Q: The target is the BRCT domain of DNA ligase from Campylobacter curvus: ITQNAFSGKSVVITGTLSRPRDEIKAELEGYGAKVVGSVSKKTDFVLAGSNAGSKLQKAVELGVRVIDEGEFERLKLEI

The starting binder is a nanobody: QVQLVESGGGLVQAGGSLRLSCAASGRTFSIFAVGWFRQAPGKEREIVGAILLSYDVTYYADSVRGRVTISRDYAQNTVYLQMNSLKPEDTAVYYCAAGLRGRVPFRQMGENADYWGQGTQVTVSS

The two are predicted to dock like this:
Amino acid sequence: ITQNAFSGKSVVITGTLSRPRDEIKAELEGYGAKVVGSVSKKTDFVLAGSNAGSKLQKAVELGVRVIDEGEFERLKLEI
Amino acid sequence: QVQLVESGGGLVQAGGSLRLSCAASGRTFSIFAVGWFRQAPGKEREIVGAILLSYDVTYYADSVRGRVTISRDYAQNTVYLQMNSLKPEDTAVYYCAAGLRGRVPFRQMGENADYWGQGTQVTVSS
Repeated sequence: ITQNAFSGKSVVITGTLSRPRDEIKAELEGYGAKVVGSVSKKTDFVLAGSNAGSKLQKAVELGVRVIDEGEFERLKLEI
Repeated sequence: QVQLVESGGGLVQAGGSLRLSCAASGRTFSIFAVGWFRQAPGKEREIVGAILLSYDVTYYADSVRGRVTISRDYAQNTVYLQMNSLKPEDTAVYYCAAGLRGRVPFRQMGENADYWGQGTQVTVSS
């Protein structure tokens, strides 16, 4: 399996995204990511859409990396 | 390709207030987060607070709890640090720093920020 930015990573999705959340989740899982429901210190990324709420605030407080959809799309180009 | 300039520092008596400005120029649309840091003589630089620009999510260090507010002005590409109830221990050089999209969490920007301003001195007298 080819290494990529998402392989082996735990990811939380929050906020409103441009595509259905289940579609983005499936895509992340296809790249080898584990999509989890809660942000912890072990979370590798939070993918934040518009109107992101308490999960985004928690990511900020815990020092978890935050990416928006634009960054998600850019990282996919590196696969 | 981003330049940051702090302003608004100066001498103020304890209990007073100051508003610092961090004006950004260059490719400002690429900035994801702005953090405020300070460094007192003989001490390590520490985070004061930060903002994720597109989300308006702010973070504040415990040392400034309830005394500072970070805000922004999109039209001027400027981020502000409003400091109230200032104490002599707030005396430091204050820096703003910028992180580009998705690089590092701003809590870690003290070691990994993409751009830094030159700093502005804040001196709080008793």

Where do they meet?

A: The binder's CDR2 lies against the target's helix carrying L56, Q57 and V60 and reaches A48, while CDR3 follows the target's loop from G63 to D68. Numbering runs sequentially along each chain, not by an antibody scheme. Every structure and binding effect here is predicted, and none is measured. Each step mutates the current lead and is kept only if it improves on it.

Q: In which direction do Y55T, G102S and P105Y push predicted binding?

A: Sharply downward, with no reliable pose. Binder Y55 packs on target A48 and L56 and hydrogen-bonds to the A48 backbone, a reach threonine probably lacks. But binder G102 and P105, against target R65 and G63, change too, so the blame is shared.

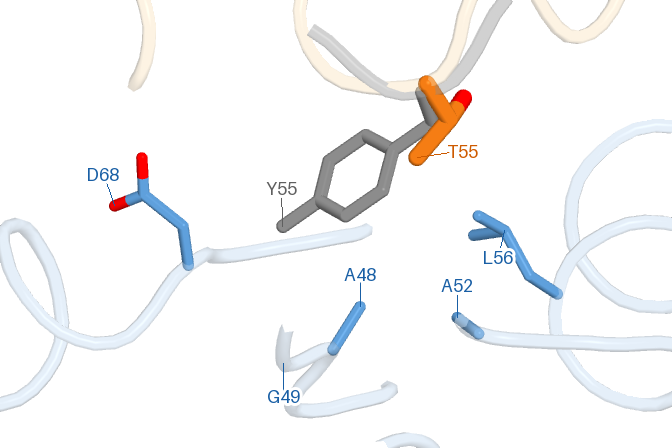
Y55T overlaid on the earlier pose near target A48 and L56, with the old side chain gray, the new one orange and target residues blue. Dashes in these pictures mark polar contacts in a single prediction; the discussion ignores those that don't recur across predictions.

Q: Characterise the outcome of step 2: F32T, R101K and G102R.

A: Greatly impaired predicted binding, and the placement is uncertain. Binder F32 packs on target V66, and R101 forms a salt bridge with target D68. Lysine keeps that charge, but threonine offers less packing surface, and arginine may crowd the backbone contact between G102 and target R65.

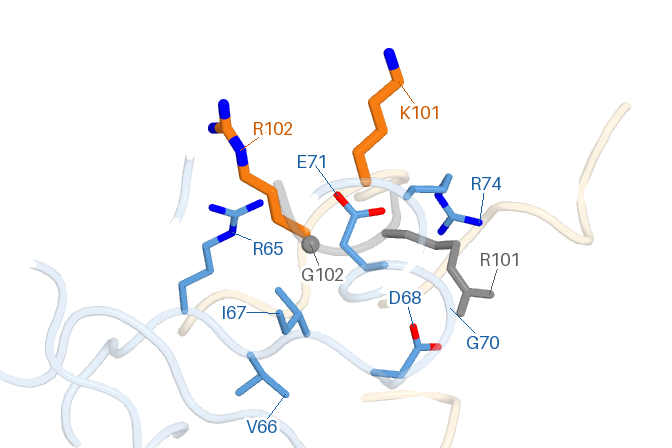
R101K and G102R overlaid on the earlier pose near target R65, D68 and R74.

Q: Do L52V, G102Q and R107S strengthen the binder's hold?

A: No, predicted binding gets much weaker, without a dependable pose. Binder R107 only grazes the target, so likelier causes are shortening L52, which covers target V60 and V66, or giving G102 a side chain.

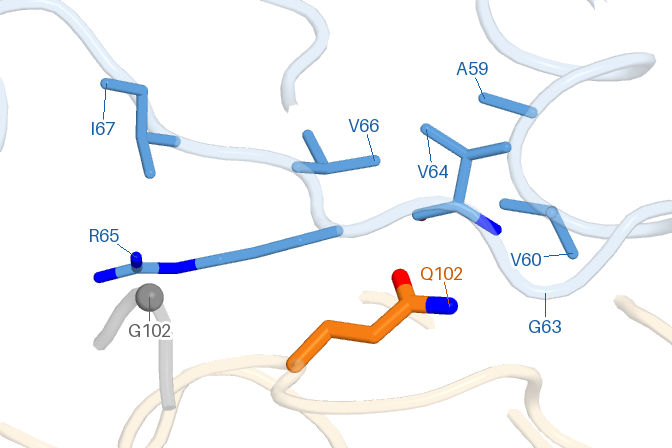
G102Q overlaid on the earlier pose near target R65 and V66.

Q: What verdict would you give V57L with R101S?

A: Unfavourable; predicted binding goes down and the pose is unsettled. Leucine keeps binder position 57 hydrophobic against target L56, Q57 and V60, whereas serine cannot replace R101's salt bridge to target D68. That makes R101S the more natural suspect.

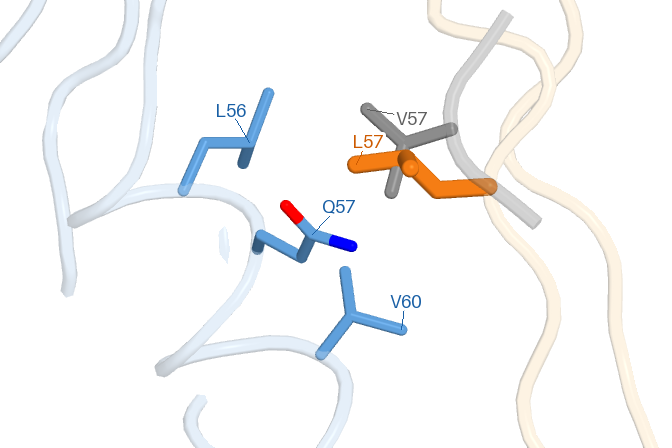
V57L with target L56, Q57 and V60.

Q: Would V57Y with V104I bind more weakly or more strongly than the current lead?

A: More weakly, by prediction. The tyrosine touches the same helix residues, and binder I104 newly packs on target G63 and R65. However, the pose shifts and binder T58 loses its backbone hydrogen bond to target Q57. The ring may be too bulky there.

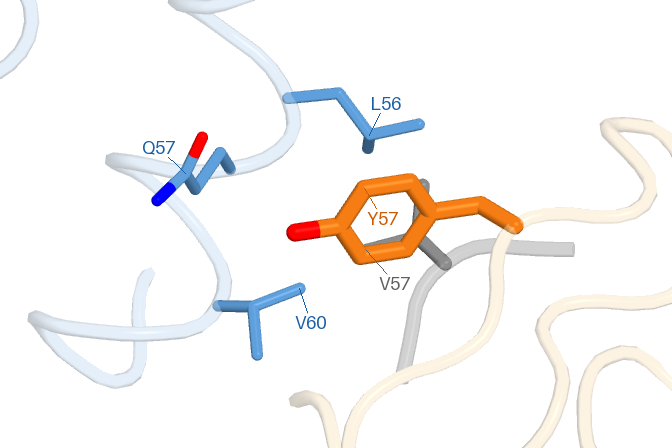
V57Y with target L56, Q57 and V60.

Q: Which way do Y55L and V57I move predicted binding?

A: Far downward, with no trustworthy pose. Both remain hydrophobic, but leucine lacks the hydroxyl that lets binder Y55 bond to the target's backbone, and isoleucine may fit the helix differently from valine.

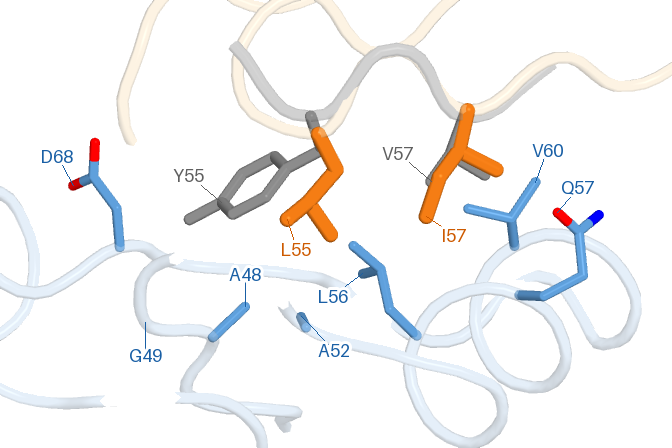
Y55L and V57I overlaid on the earlier pose near target A48, L56 and V60.

Q: Characterise step 7, R103D with P105N.

A: Improved predicted binding, making this the current lead. Binder R103 merely brushed target R65, a like charge. D103 forms a salt bridge with it and packs on target I67 and E71, despite E71's negative charge. Where proline only packed on target G63, N105 hydrogen-bonds to its backbone and packs on R65.

Binder G102 gives up its bond to target R65 for a backbone-to-backbone bond with D68, and binder V104 pairs likewise with target V66, which binder F32 leaves. Charge matching and removal of the rigid proline could both help CDR3 align with the target's loop.

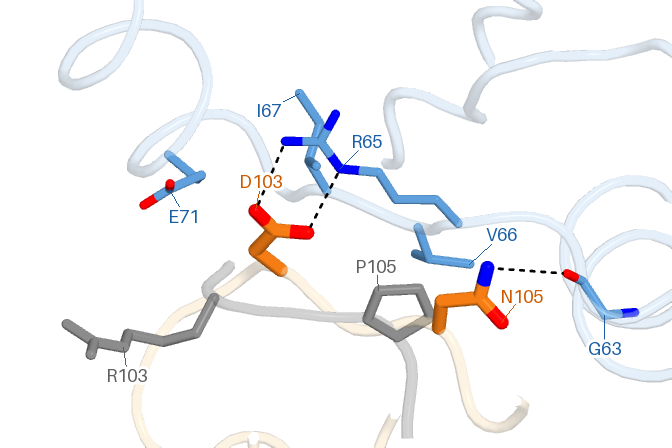
R103D and P105N near target G63, R65 and E71, with the old binder overlaid on the new pose.

Q: Do L52F and N105L tighten the hold?

A: No, predicted binding falls steeply. Binder F52 adds target V66 to leucine's contact with L56, but L105 loses asparagine's hydrogen bond to target G63 and its packing on R65. Extra hydrophobic bulk apparently does not compensate.

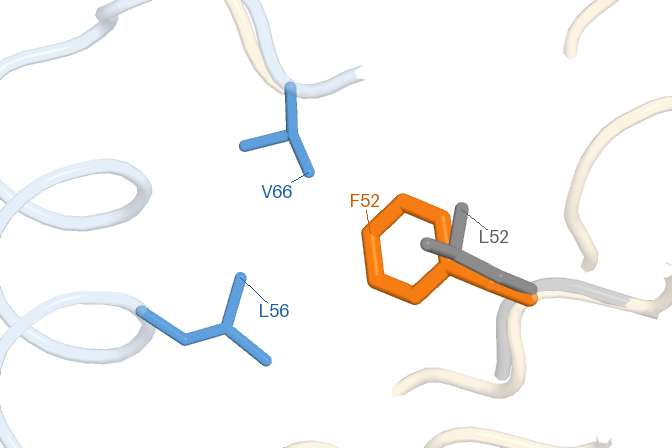
L52F near target L56 and V66, with the old binder overlaid on the new pose.

Q: What is the verdict on F32N with V57L?

A: Favourable; predicted binding rises, and both mutations join the current lead. Binder N32 drops phenylalanine's contact with target D68, while L57 covers the same helix residues as valine, perhaps more snugly. Binder L52 moves from target L56 to V66, Y55 stops packing on target A48, Y59 reaches target G63, and R101 gains a salt bridge to target E71. V57L is evidently tolerable, which points further to R101S in step 4.

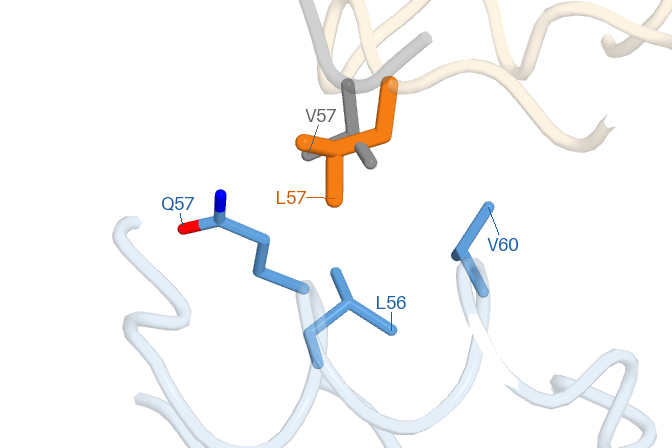
V57L with target L56, Q57 and V60.

Q: Would V104I with D114N bind more weakly or more strongly?

A: More weakly, in the prediction. Binder position 104 keeps its backbone bond to target V66, and 114 has no lasting target contact before or after. The contacts do not explain the decline.

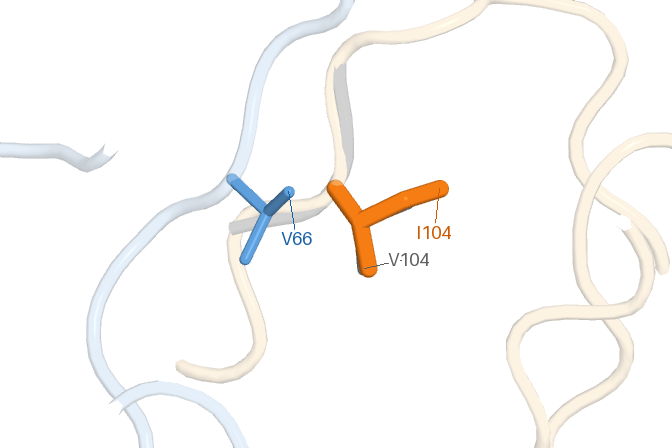
V104I with target V66.

Q: Where do R101Q and F106L send predicted binding?

A: A long way down. Binder Q101 loses the salt bridge to target E71. Binder F106 spreads over target V60, G63 and V64, but leucine only skims V60. Binder R107 settles on G63, seemingly too little to offset either loss.

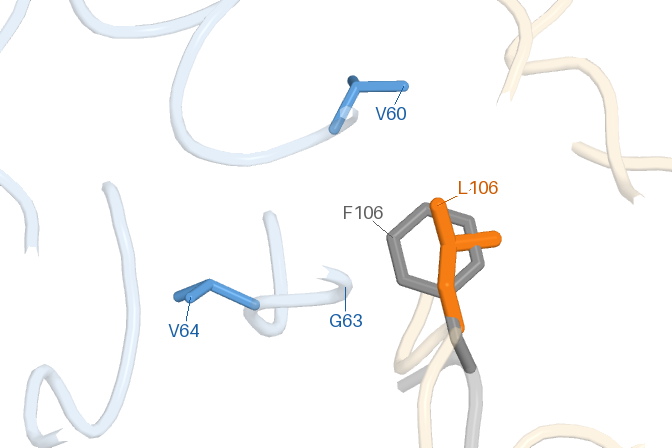
F106L with target V60, G63 and V64.

Q: Characterise step 12, L52N with D103G.

A: Severely impaired predicted binding, with no clear pose. Asparagine puts a polar group where binder L52 meets hydrophobic target V66, and glycine removes the carboxylate that pairs with target R65. Either could be costly.

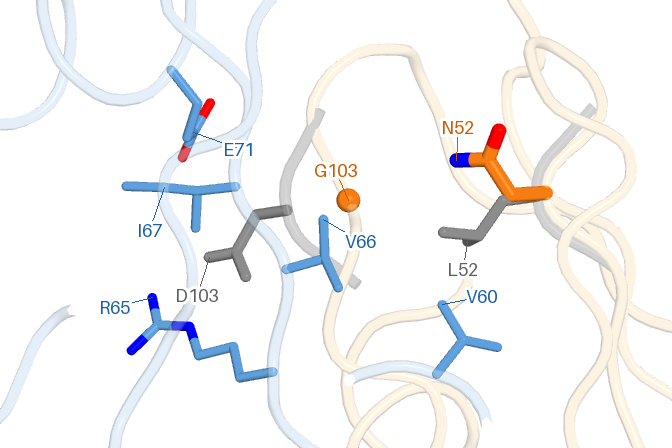
D103G and L52N overlaid on the earlier pose near target R65 and V66.

Q: Do R101E, G102K and D103F strengthen binding?

A: No, it is predicted to be far weaker, and the pose is unresolved. Binder E101 would face target E71 with a like charge, K102 adds bulk where the backbone meets target D68, and F103 cannot form a salt bridge with target R65.

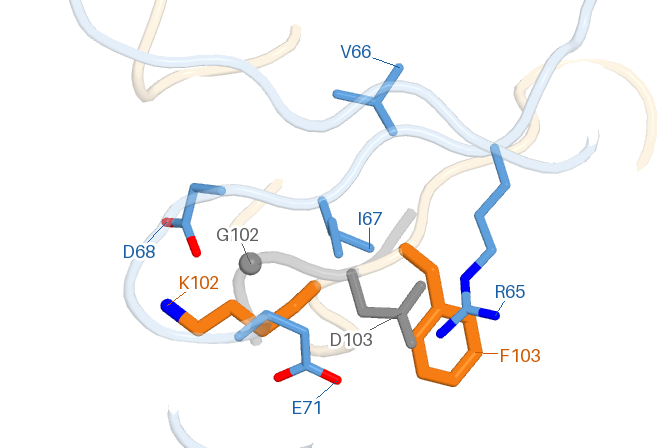
D103F and G102K with target R65, D68 and E71.

Q: What verdict do G99V, V104I and E111G get?

A: Favourable; predicted binding goes up, and this becomes the current lead. Binder positions 99 and 111 make no consistent target contact, and 104 retains its backbone bond to target V66, so the contacts offer no explanation. CDR3 may be better shaped. V104I also appears in two unsuccessful steps, so it cannot simply take the credit.

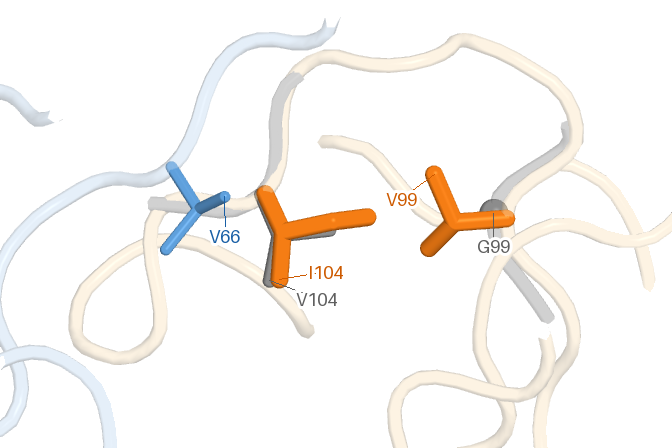
V104I and G99V with target V66.

Q: Would Y55R with D103R bind more weakly or more strongly?

A: Much more weakly, by prediction, with no firm placement. Binder Y55 now bonds to the backbone of target A48 and G49 and packs on A52 and L56, a fit flexible arginine is unlikely to copy. R103 again sets positive charge against target R65.

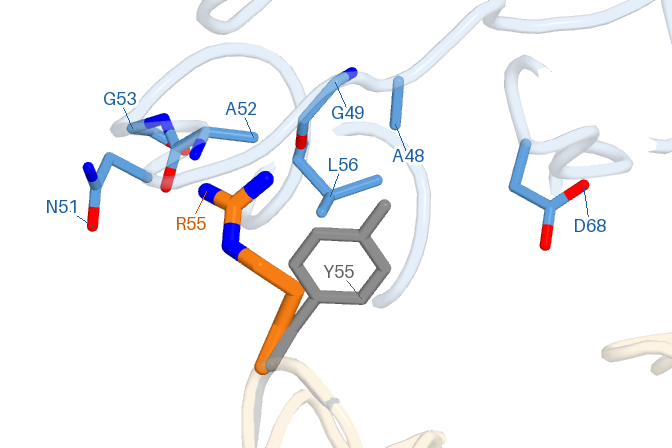
Y55R overlaid on the earlier pose near target A48, G49, A52 and L56.

Q: In which direction do L52G, Y55A and Y59M push predicted binding?

A: Steeply downward, leaving the pose in doubt. Glycine and alanine strip away side chains covering target V66, A52 and L56, while methionine replaces the binder's ring on target V60 and G63. Much of CDR2's packing surface probably disappears.

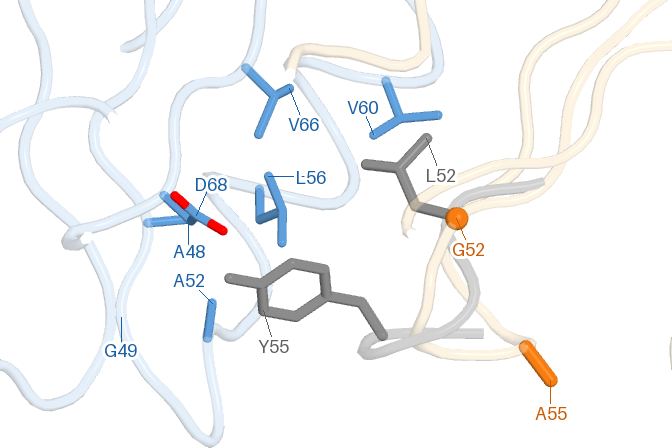
Y55A and L52G overlaid on the earlier pose near target A52, L56 and V66.

Q: Characterise step 17, L52M with L57I.

A: Impaired predicted binding. Both binder residues keep their partners, target V66 and the helix respectively, yet binder F106 loses target V64. Side-chain shape seems to matter even when hydrophobicity is preserved.

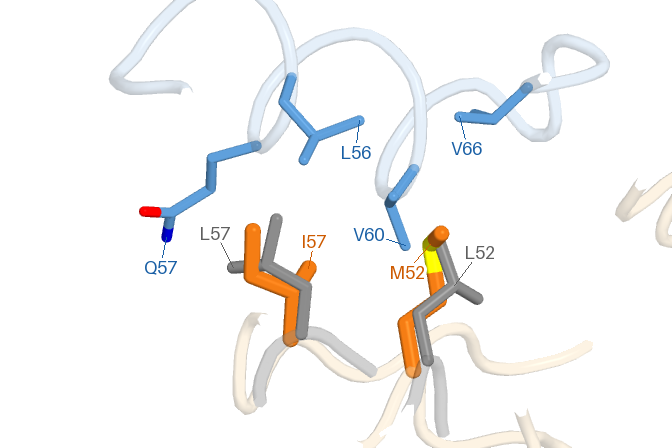
L57I and L52M with target L56, Q57, V60 and V66.

Q: Do Y55Q and F106H improve the hold?

A: No, predicted binding drops heavily and no convincing pose emerges. Glutamine can hydrogen-bond but lacks binder Y55's ring for packing on target L56. Histidine is smaller and more polar than binder F106, probably a poor match for target V60 and V64.

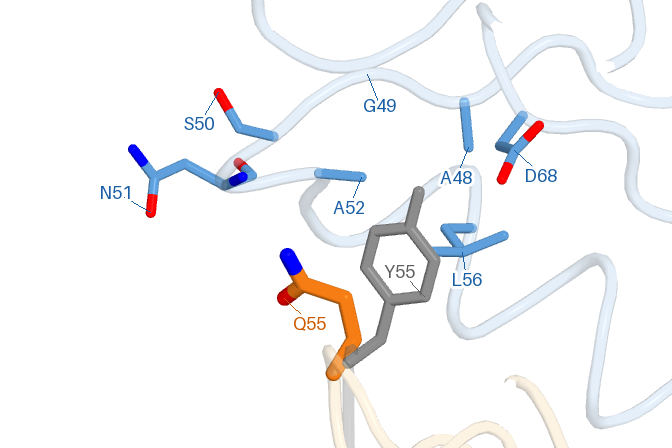
Y55Q overlaid on the earlier pose near target A48, G49 and L56.

Q: What is the verdict on T58M, I104Q and N105Q?

A: Strongly unfavourable for predicted binding. Binder position 58 still grazes target V60, 104 still bonds to the V66 backbone, and 105 still packs on R65. Binder L52 loses target V66, but that only partly explains so large a fall.

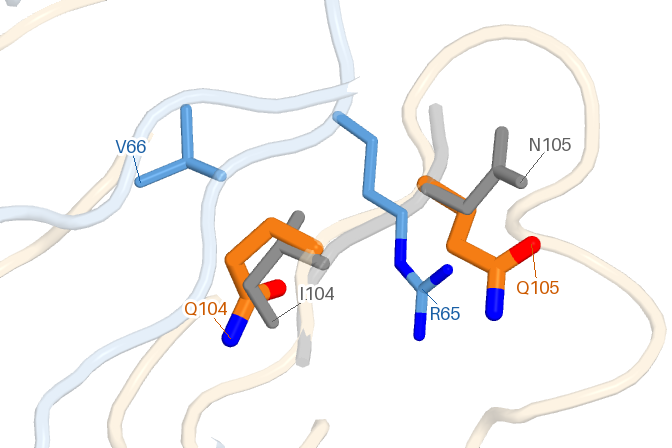
I104Q and N105Q with target R65 and V66.

Q: Which design comes out best overall?

A: The lead from step 14, carrying F32N, V57L, G99V, R103D, V104I, P105N and E111G. Its interface is confidently modelled, and it is predicted to bind far better than the start.

Its sequence is: QVQLVESGGGLVQAGGSLRLSCAASGRTFSINAVGWFRQAPGKEREIVGAILLSYDLTYYADSVRGRVTISRDYAQNTVYLQMNSLKPEDTAVYYCAAVLRGDINFRQMGGNADYWGQGTQVTVSS

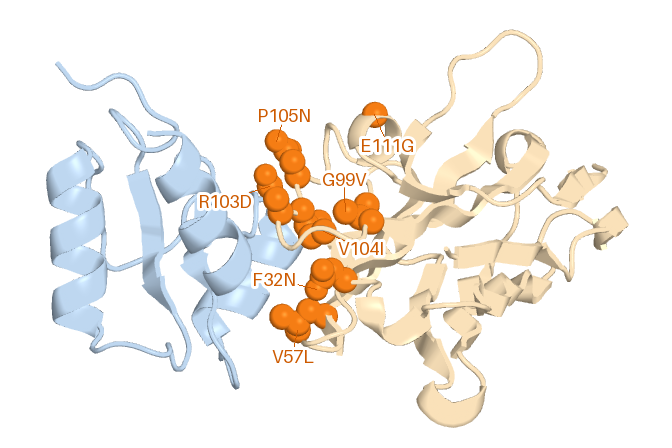
The whole final complex, with the target pale blue, the binder pale orange and side chains that differ from the start as orange spheres.

Q: What does this target want from a binder?

A: The predictions favor hydrophobic cover for the target's helix and V66, though every step combines mutations, so individual preferences are inferred. On the binder, that means leucines at 52 and 57, tyrosine at 59 and phenylalanine at 106. Binder Y55 supplies both a ring for packing and a hydroxyl for the target's A48 and G49 backbone.

Along the target's loop, they favor backbone pairing from binder G102 to D68 and from binder 104 to V66, with aspartate at 103 and asparagine at 105 beside target R65. Arginine at binder 101 is retained throughout, although in the final model it packs on target R74 without a salt bridge.

They argue against replacing binder Y55, adding a side chain at 102, shrinking 52 or 106, making either polar, or facing target R65 with positive charge.